Biochemist: What is the starting design, and how does it sit? The target is a twin-arginine translocation pathway signal protein from Pseudomonadota: MPSRRDALAGMAGLAMLGGSAAPALAAPPRPTVVVEQTLLKALPGKADALGRFLAANWLVMDQQALDQGLFTGFWLARSAPGFEAWDYAMQVGYPTALGFEDAATAAGFEAIRTAHKTVLIEGEGLAQLGRIIGSQRLDVVAVRGFAAQV

The binder is a nanobody, numbered sequentially along its chain: EVQLVESGGGLVQPGGSLRLSCAASGRPRRTIPYAWFRQAPGQEREFVAGILRHYGVELYADSVRGRFTNSRDNSKNTLYLQMNSLRAEDTAVYYCAALSQFNLESPSKRRPNDYWGQGTLVTVSS

Co-folded model of the target and the binder:
Amino acid sequence: MPSRRDALAGMAGLAMLGGSAAPALAAPPRPTVVVEQTLLKALPGKADALGRFLAANWLVMDQQALDQGLFTGFWLARSAPGFEAWDYAMQVGYPTALGFEDAATAAGFEAIRTAHKTVLIEGEGLAQLGRIIGSQRLDVVAVRGFAAQV
Amino acid sequence: EVQLVESGGGLVQPGGSLRLSCAASGRPRRTIPYAWFRQAPGQEREFVAGILRHYGVELYADSVRGRFTNSRDNSKNTLYLQMNSLRAEDTAVYYCAALSQFNLESPSKRRPNDYWGQGTLVTVSS
């Protein structure tokens, strides 16, 4: 039997859209305690295609993980024109201090990734579109504006 | 705390192959990328290959891309590095690492909470 050691994050308020009465039993979303940030640089001329690849592949898988409660949120951002250090930053929020190394999170995402059929962009996969240049773990100090998103 | 134990090094002729293993044990306190590094005599430690577990994305240094393949067996918590088409310049001590962060441009800098194995020697010589 799982133990309730965390906040009441086991019940998500996912039914809020469309004007129906929110379930009175919706628990607060589990807070994000760790963010993993991955930075990507597109190969020359490939920045738009890389964004389409990430949207068609990474965001699809991450949405499934969010729907299953494995992640608490995710963002994909593109750097402003003229910035040269990276083209995309992908951030994923986790409800546990272990982040992706949490056993249930890792196993759940493995199933999502294994079931996912890679969408190529004009015949190209990630290796032809860009490079991952870094990945960082960020311990959350404070969050405002995202907490309790449905 | 993480303990990393490499194995599989040895002497091999140019053009040959070896498979390195890294058995990881212990409980990470944070998400930590796992990667392979190498250090040749008189050189700085350099990144070889890694896996970002989240998306299963494999990373390779340009010098080994197409020749080396890394993988992970989650059931055994073991990382592998298959090294094919070995060259004399691949001679080095190979290390497995669990890093607090990952940056291809500055991979050799030791940080708090980084864990390194003891290394396994690979010698490519005719």

Structural biologist: Its CDR2 lies against the target's Trp58, Asp62, Phe100 and Phe109, CDR3 pairs with the strand around Ile133 and Ser135, and CDR1 reaches Glu101. Every structure and binding effect here is computed, not measured.

Biochemist: The first trial is p.His54Met in CDR2. The histidine hydrogen-bonds to the target's Asp62 and Tyr94 and contacts Phe71, Val92, Phe100 and Phe109.

Structural biologist: It is predicted to be tolerated, ranking about level, so the parent, our best design so far, stays. Methionine keeps the greasy contacts without the hydrogen bonds, which therefore seem dispensable.

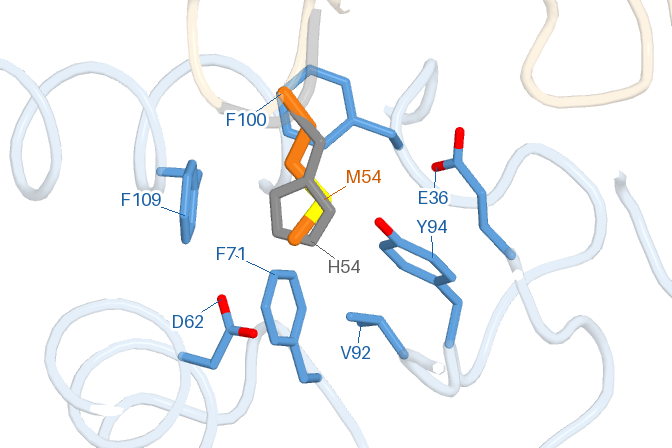
p.His54Met near the target's Asp62, Tyr94 and Phe100, with the old side chain gray, the new orange and target residues blue. Dashes in these pictures mark polar contacts in a single prediction; some don't hold up in repeat predictions, and the text doesn't count them.

Biochemist: And p.His54Pro, in the same pocket?

Structural biologist: That ranks better and becomes the parent. Proline still meets the target's Phe71, Phe100 and Phe109, while the binder's Val57 trades Ile132 for Trp58. A compact, rigid ring may steady the loop.

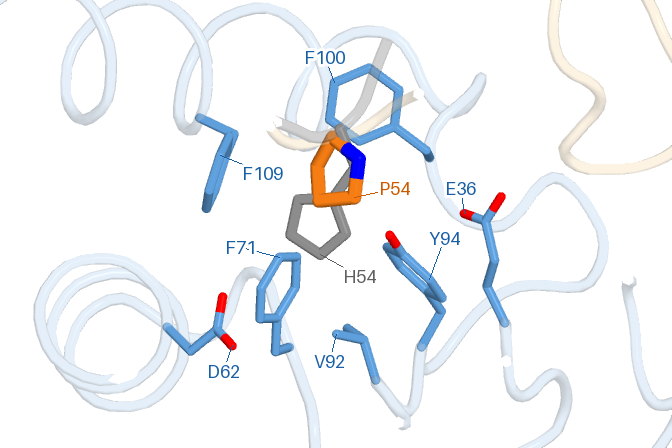
p.His54Pro among the target's Phe71, Phe100 and Phe109.

Biochemist: Next come p.Arg30Gly, p.Ile32Val and p.Phe102Tyr. In CDR1, Arg30 and Ile32 graze the target's Glu101; in CDR3, Phe102 pairs backbones with Ser135.

Structural biologist: Predicted binding is stronger, and all three carry forward. Tyrosine keeps the pairing and lies against Ile132 and Gly134, while the binder's Arg27 gains a salt bridge to Glu101. Gly30 and Val32 make little contact. Broader strand coverage may help, but the credit can't be divided.

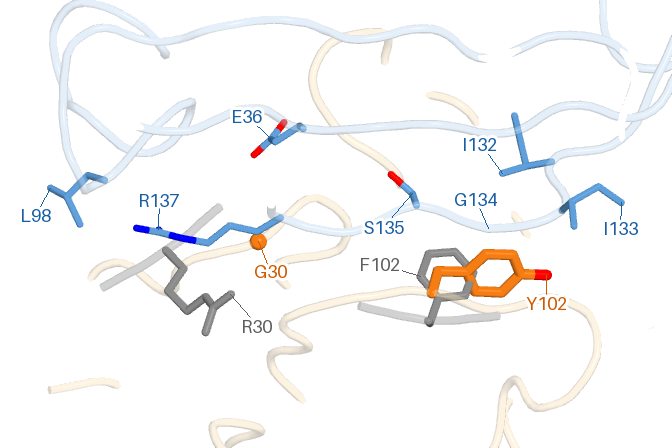
p.Phe102Tyr and p.Arg30Gly with the target's Glu36, Ile132, Gly134 and Ser135.

Biochemist: What about p.Leu52Ile, p.Arg53Lys and p.Leu104Glu? Leu52 touches the target's Ile132 and Ser135, Arg53 contacts Phe100 and salt-bridges Glu101, and Leu104 pairs backbones with Ile133.

Structural biologist: The ranking is essentially unchanged, and the parent stays. Lysine preserves the bridge and glutamate adds one to Arg131, but isoleucine loses Ser135. Gains and losses may cancel.

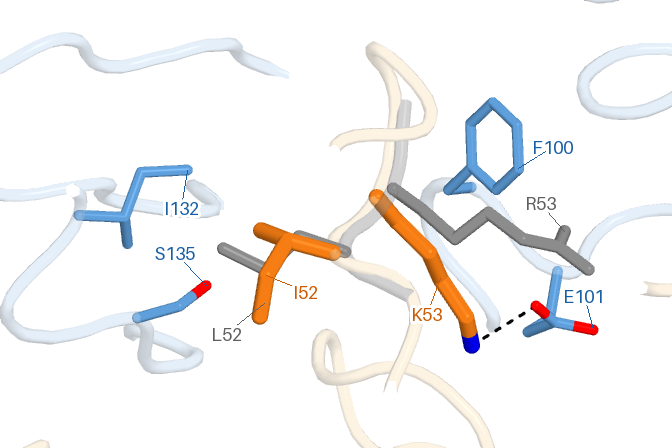
p.Arg53Lys and p.Leu52Ile beside the target's Phe100, Glu101, Ile132 and Ser135.

Biochemist: Now p.Arg29Leu, p.Arg53Lys and p.Gln101Asn. Arg29 sits near the target's like-charged Arg137, Arg53 bridges to Glu101, and the binder's Gln101 rests on Gln136.

Structural biologist: This ranks worse. Leu29 finds no lasting partner, lysine keeps the bridge, and asparagine hydrogen-bonds to Arg137's backbone. The binder's Thr31 and Leu52 leave Ser135, which might outweigh any relief from repulsion.

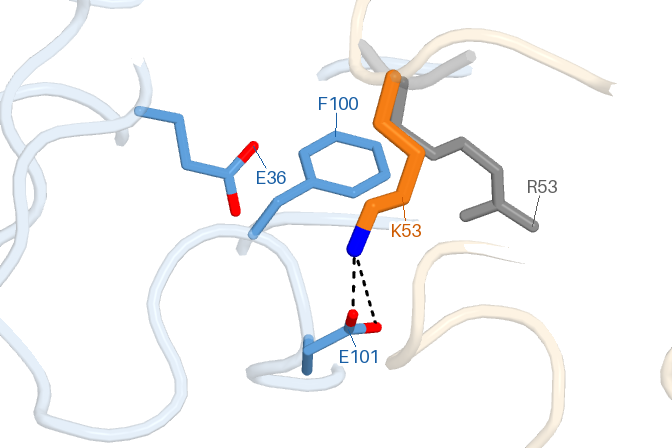
p.Arg53Lys with the target's Glu36, Phe100 and Glu101.

Biochemist: Suppose we take p.Arg53Tyr and p.Pro54Tyr, replacing the residues that meet the target's Glu101 and phenylalanine cluster.

Structural biologist: That variant is predicted to bind much more weakly. Both tyrosines touch Phe100, but position 53 loses its salt bridge and 54 loses Phe71. Lost charge and added bulk could each contribute.

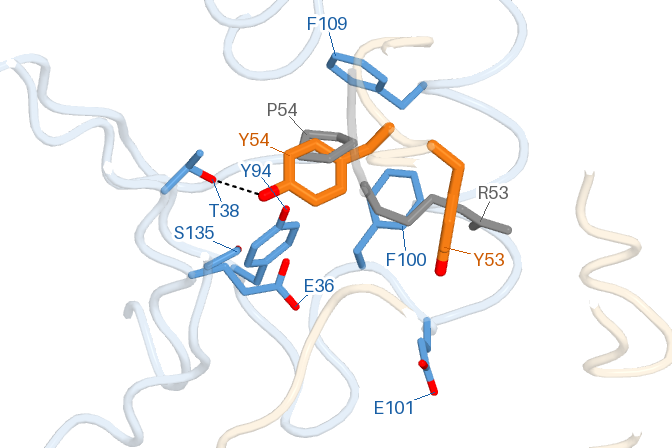
p.Pro54Tyr and p.Arg53Tyr near the target's Phe100, Glu101 and Phe109.

Biochemist: How do p.Arg29Leu and p.Leu52Ile fare together? The old residues sit by the target's Arg137 and on Ile132 and Ser135, respectively.

Structural biologist: Far worse than the parent. Leu29 has no stable contact, Ile52 misses Ser135, and the binder's Tyr102 leaves Ile132. Since Ile52 also appears in a level-ranking variant, suspicion leans toward Leu29, though the contacts don't explain so large a drop.

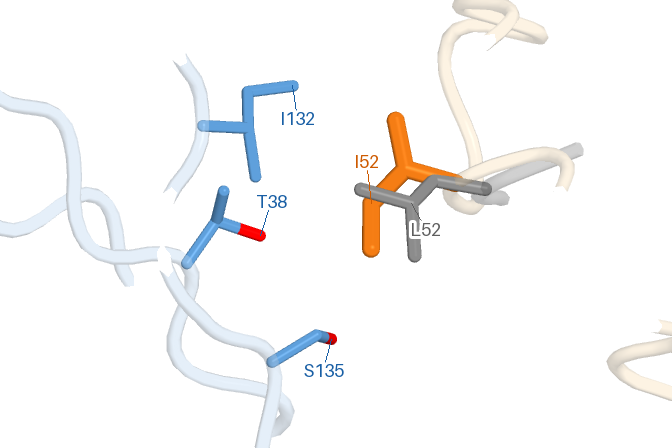
p.Leu52Ile with the target's Thr38, Ile132 and Ser135.

Biochemist: Then p.Arg27Ser with p.Pro54Leu? Arg27 salt-bridges the target's Glu101, and Pro54 nestles among the phenylalanines.

Structural biologist: Predicted binding is much weaker. Serine loses the bridge; leucine keeps the aromatic contacts and adds Glu36. The missing charge or a looser CDR2 could be responsible.

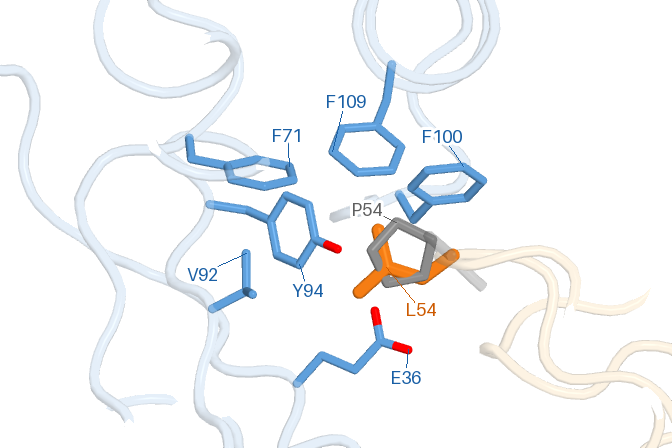
p.Pro54Leu among the target's Glu36, Phe71, Phe100 and Phe109.

Biochemist: Consider p.Gly30Lys and p.Tyr102Phe. Gly30 only brushes the target's Glu36, while Tyr102 covers Ile132 and Gly134.

Structural biologist: The pair is expected to give a weaker binder. Phenylalanine keeps only the Ser135 backbone pairing, and lysine lands against positive Arg137. Either lost coverage or repulsion would fit.

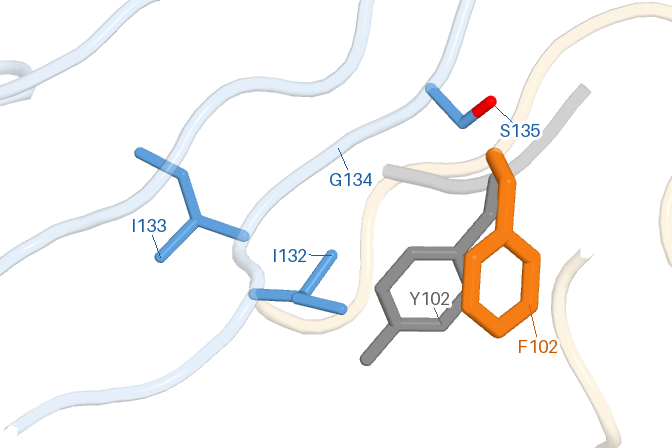
p.Tyr102Phe along the target's strand from Ile132 to Ser135.

Biochemist: What of p.Tyr55Leu and p.Leu59Asn in CDR2? Tyr55 contacts the target's Trp58 and Phe109 and hydrogen-bonds to Asp62; Leu59 touches Ile132.

Structural biologist: They are predicted to be severely damaging. No reliable pose emerges, so new contacts are unknown. Leucine cannot hydrogen-bond to Asp62, and polar asparagine probably suits Ile132 poorly.

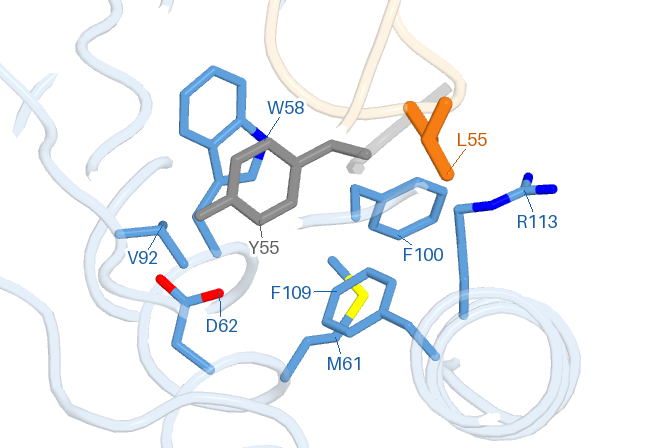
p.Tyr55Leu laid onto the parent's pose, near the target's Trp58, Asp62 and Phe109.

Biochemist: Another trial combines p.Arg27Lys, p.Tyr102Glu and p.Asn103Lys. Arg27 bridges to the target's Glu101, Tyr102 pairs with Ser135, and Asn103 skims Ile133 and Gly134.

Structural biologist: It ranks far worse. Neither lysine holds a contact, and Glu102 merely grazes Arg137. The backbone bonds to Ile133 and Ser135 vanish, suggesting that CDR3 has come unzipped from the strand.

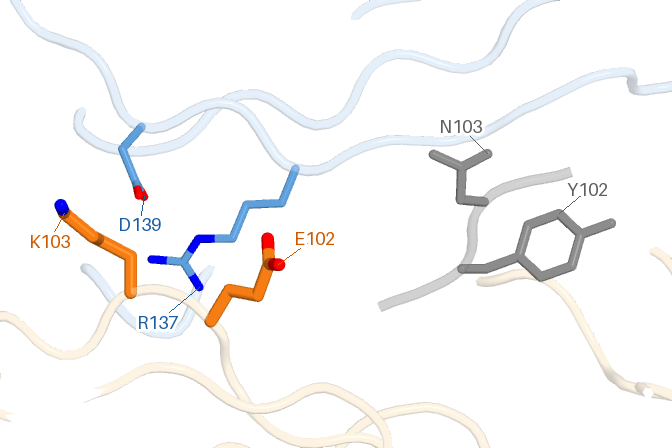
p.Tyr102Glu and p.Asn103Lys near the target's Arg137 and Asp139, with the old binder laid onto the new pose.

Biochemist: And p.Arg29Leu, p.Leu52Arg and p.Tyr55Trp? Those positions face the target's Arg137, the Ile132 strand and the Trp58 helix, respectively.

Structural biologist: This is expected to be a much weaker binder. Tryptophan touches more of the target and Arg52 bridges to Glu36, while Leu29 stays unengaged. But the pose shifts, and the binder's Arg27 and Arg53 lose their Glu101 bridges. The added bulk may push it out of register.

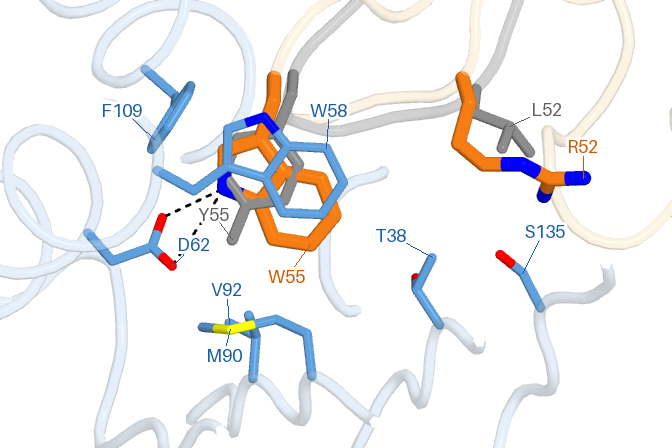
p.Tyr55Trp and p.Leu52Arg near the target's Trp58, Asp62, Phe109 and Ser135.

Biochemist: Take p.Gly56Trp with p.Leu104Glu. Gly56 hardly reaches the target's Arg113, and Leu104 lies along Ile133.

Structural biologist: The pair is predicted to be advantageous and makes the new parent. Tryptophan rests on Arg113, possibly through a cation–π interaction. Glutamate keeps the Ile133 backbone bond and salt-bridges Arg131. Both complement positive target residues, though neither is tested alone.

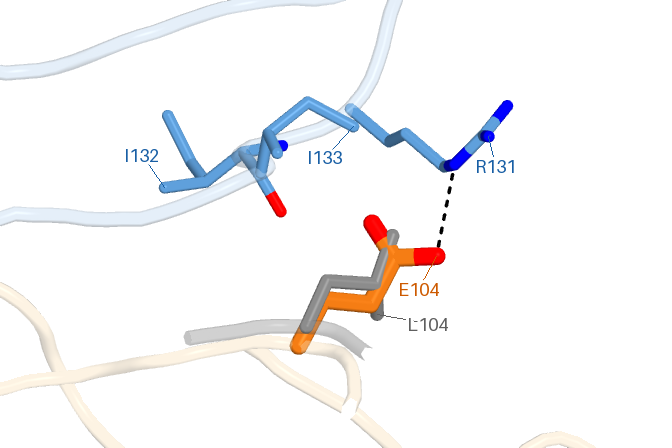
p.Leu104Glu beside the target's Arg131, Ile132 and Ile133.

Biochemist: What does p.Arg53Lys do by itself? In this parent, Arg53 bridges to the target's Glu36 and Glu101 and touches Phe100.

Structural biologist: Predicted binding is weaker. Lysine keeps Glu36 and Phe100 but loses Glu101. Arginine's broad guanidinium may span the acids more dependably, although lysine does reach Glu101 in other variants.

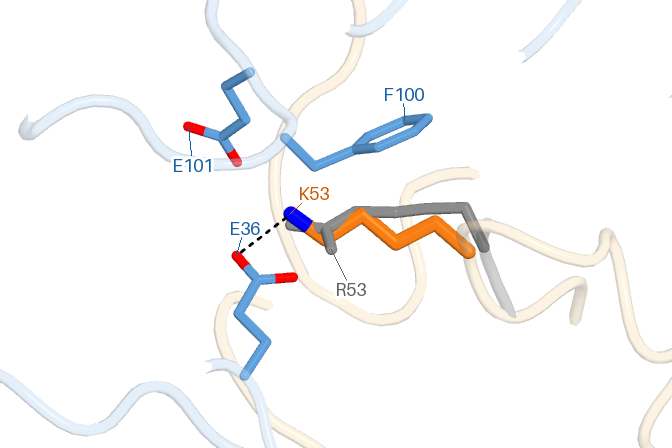
p.Arg53Lys with the target's Glu36, Phe100 and Glu101.

Biochemist: And p.Pro28Leu, p.Arg29Leu and p.Arg53Lys together? Pro28 has no regular partner, Arg29 now rests on the target's Glu101, and Arg53 spans the glutamates.

Structural biologist: That ranks far worse. Lysine retains the bridges here, but neither leucine engages, and the binder's Gly30 loses its backbone bond to Glu101. CDR1 may have lost its shape.

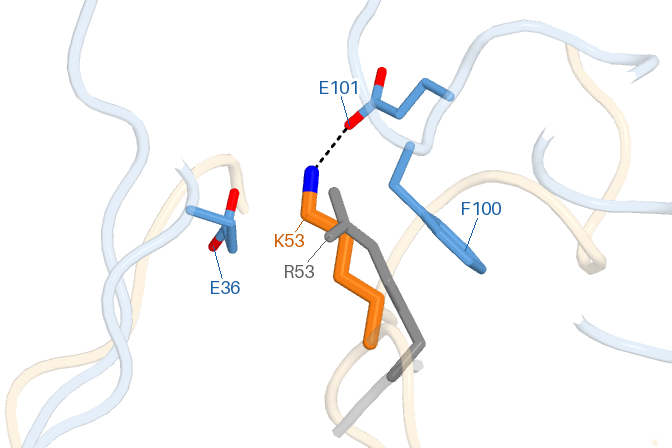
p.Arg53Lys near the target's Glu36, Phe100 and Glu101.

Biochemist: Which design is best overall?

Structural biologist: The one carrying p.Arg30Gly, p.Ile32Val, p.His54Pro, p.Gly56Trp, p.Phe102Tyr and p.Leu104Glu. It ranks far better than the start, with a confidently predicted interface: EVQLVESGGGLVQPGGSLRLSCAASGRPRGTVPYAWFRQAPGQEREFVAGILRPYWVELYADSVRGRFTNSRDNSKNTLYLQMNSLRAEDTAVYYCAALSQYNEESPSKRRPNDYWGQGTLVTVSS

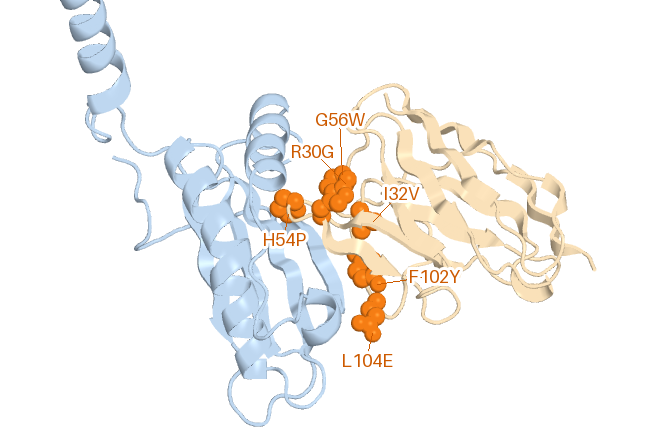
The final complex, target pale blue and binder pale orange, with side chains that differ from the start as orange spheres.

Biochemist: So what does this target want?

Structural biologist: In CDR2, the predictions favor arginine at 53 for the target's Glu36 and Glu101, compact proline at 54 against Phe100 and Phe109, tyrosine at 55 for Trp58 and Asp62, and nonpolar residues at 57 and 59 over Ile132. In CDR3, they favor backbone pairing with Ile133 and Ser135, with tyrosine at 102. Trp56 and Glu104 are favored together, facing the target's Arg113 and Arg131.

They also favor keeping CDR1's Arg27, Arg29 and Gly30 around Glu101. They disfavor lysine at 53 and, judging only from combined mutations, leucine at 29, charge at 102 and bulkier residues at 52 through 55. Extra contacts seem to offer little if the loops lose their register.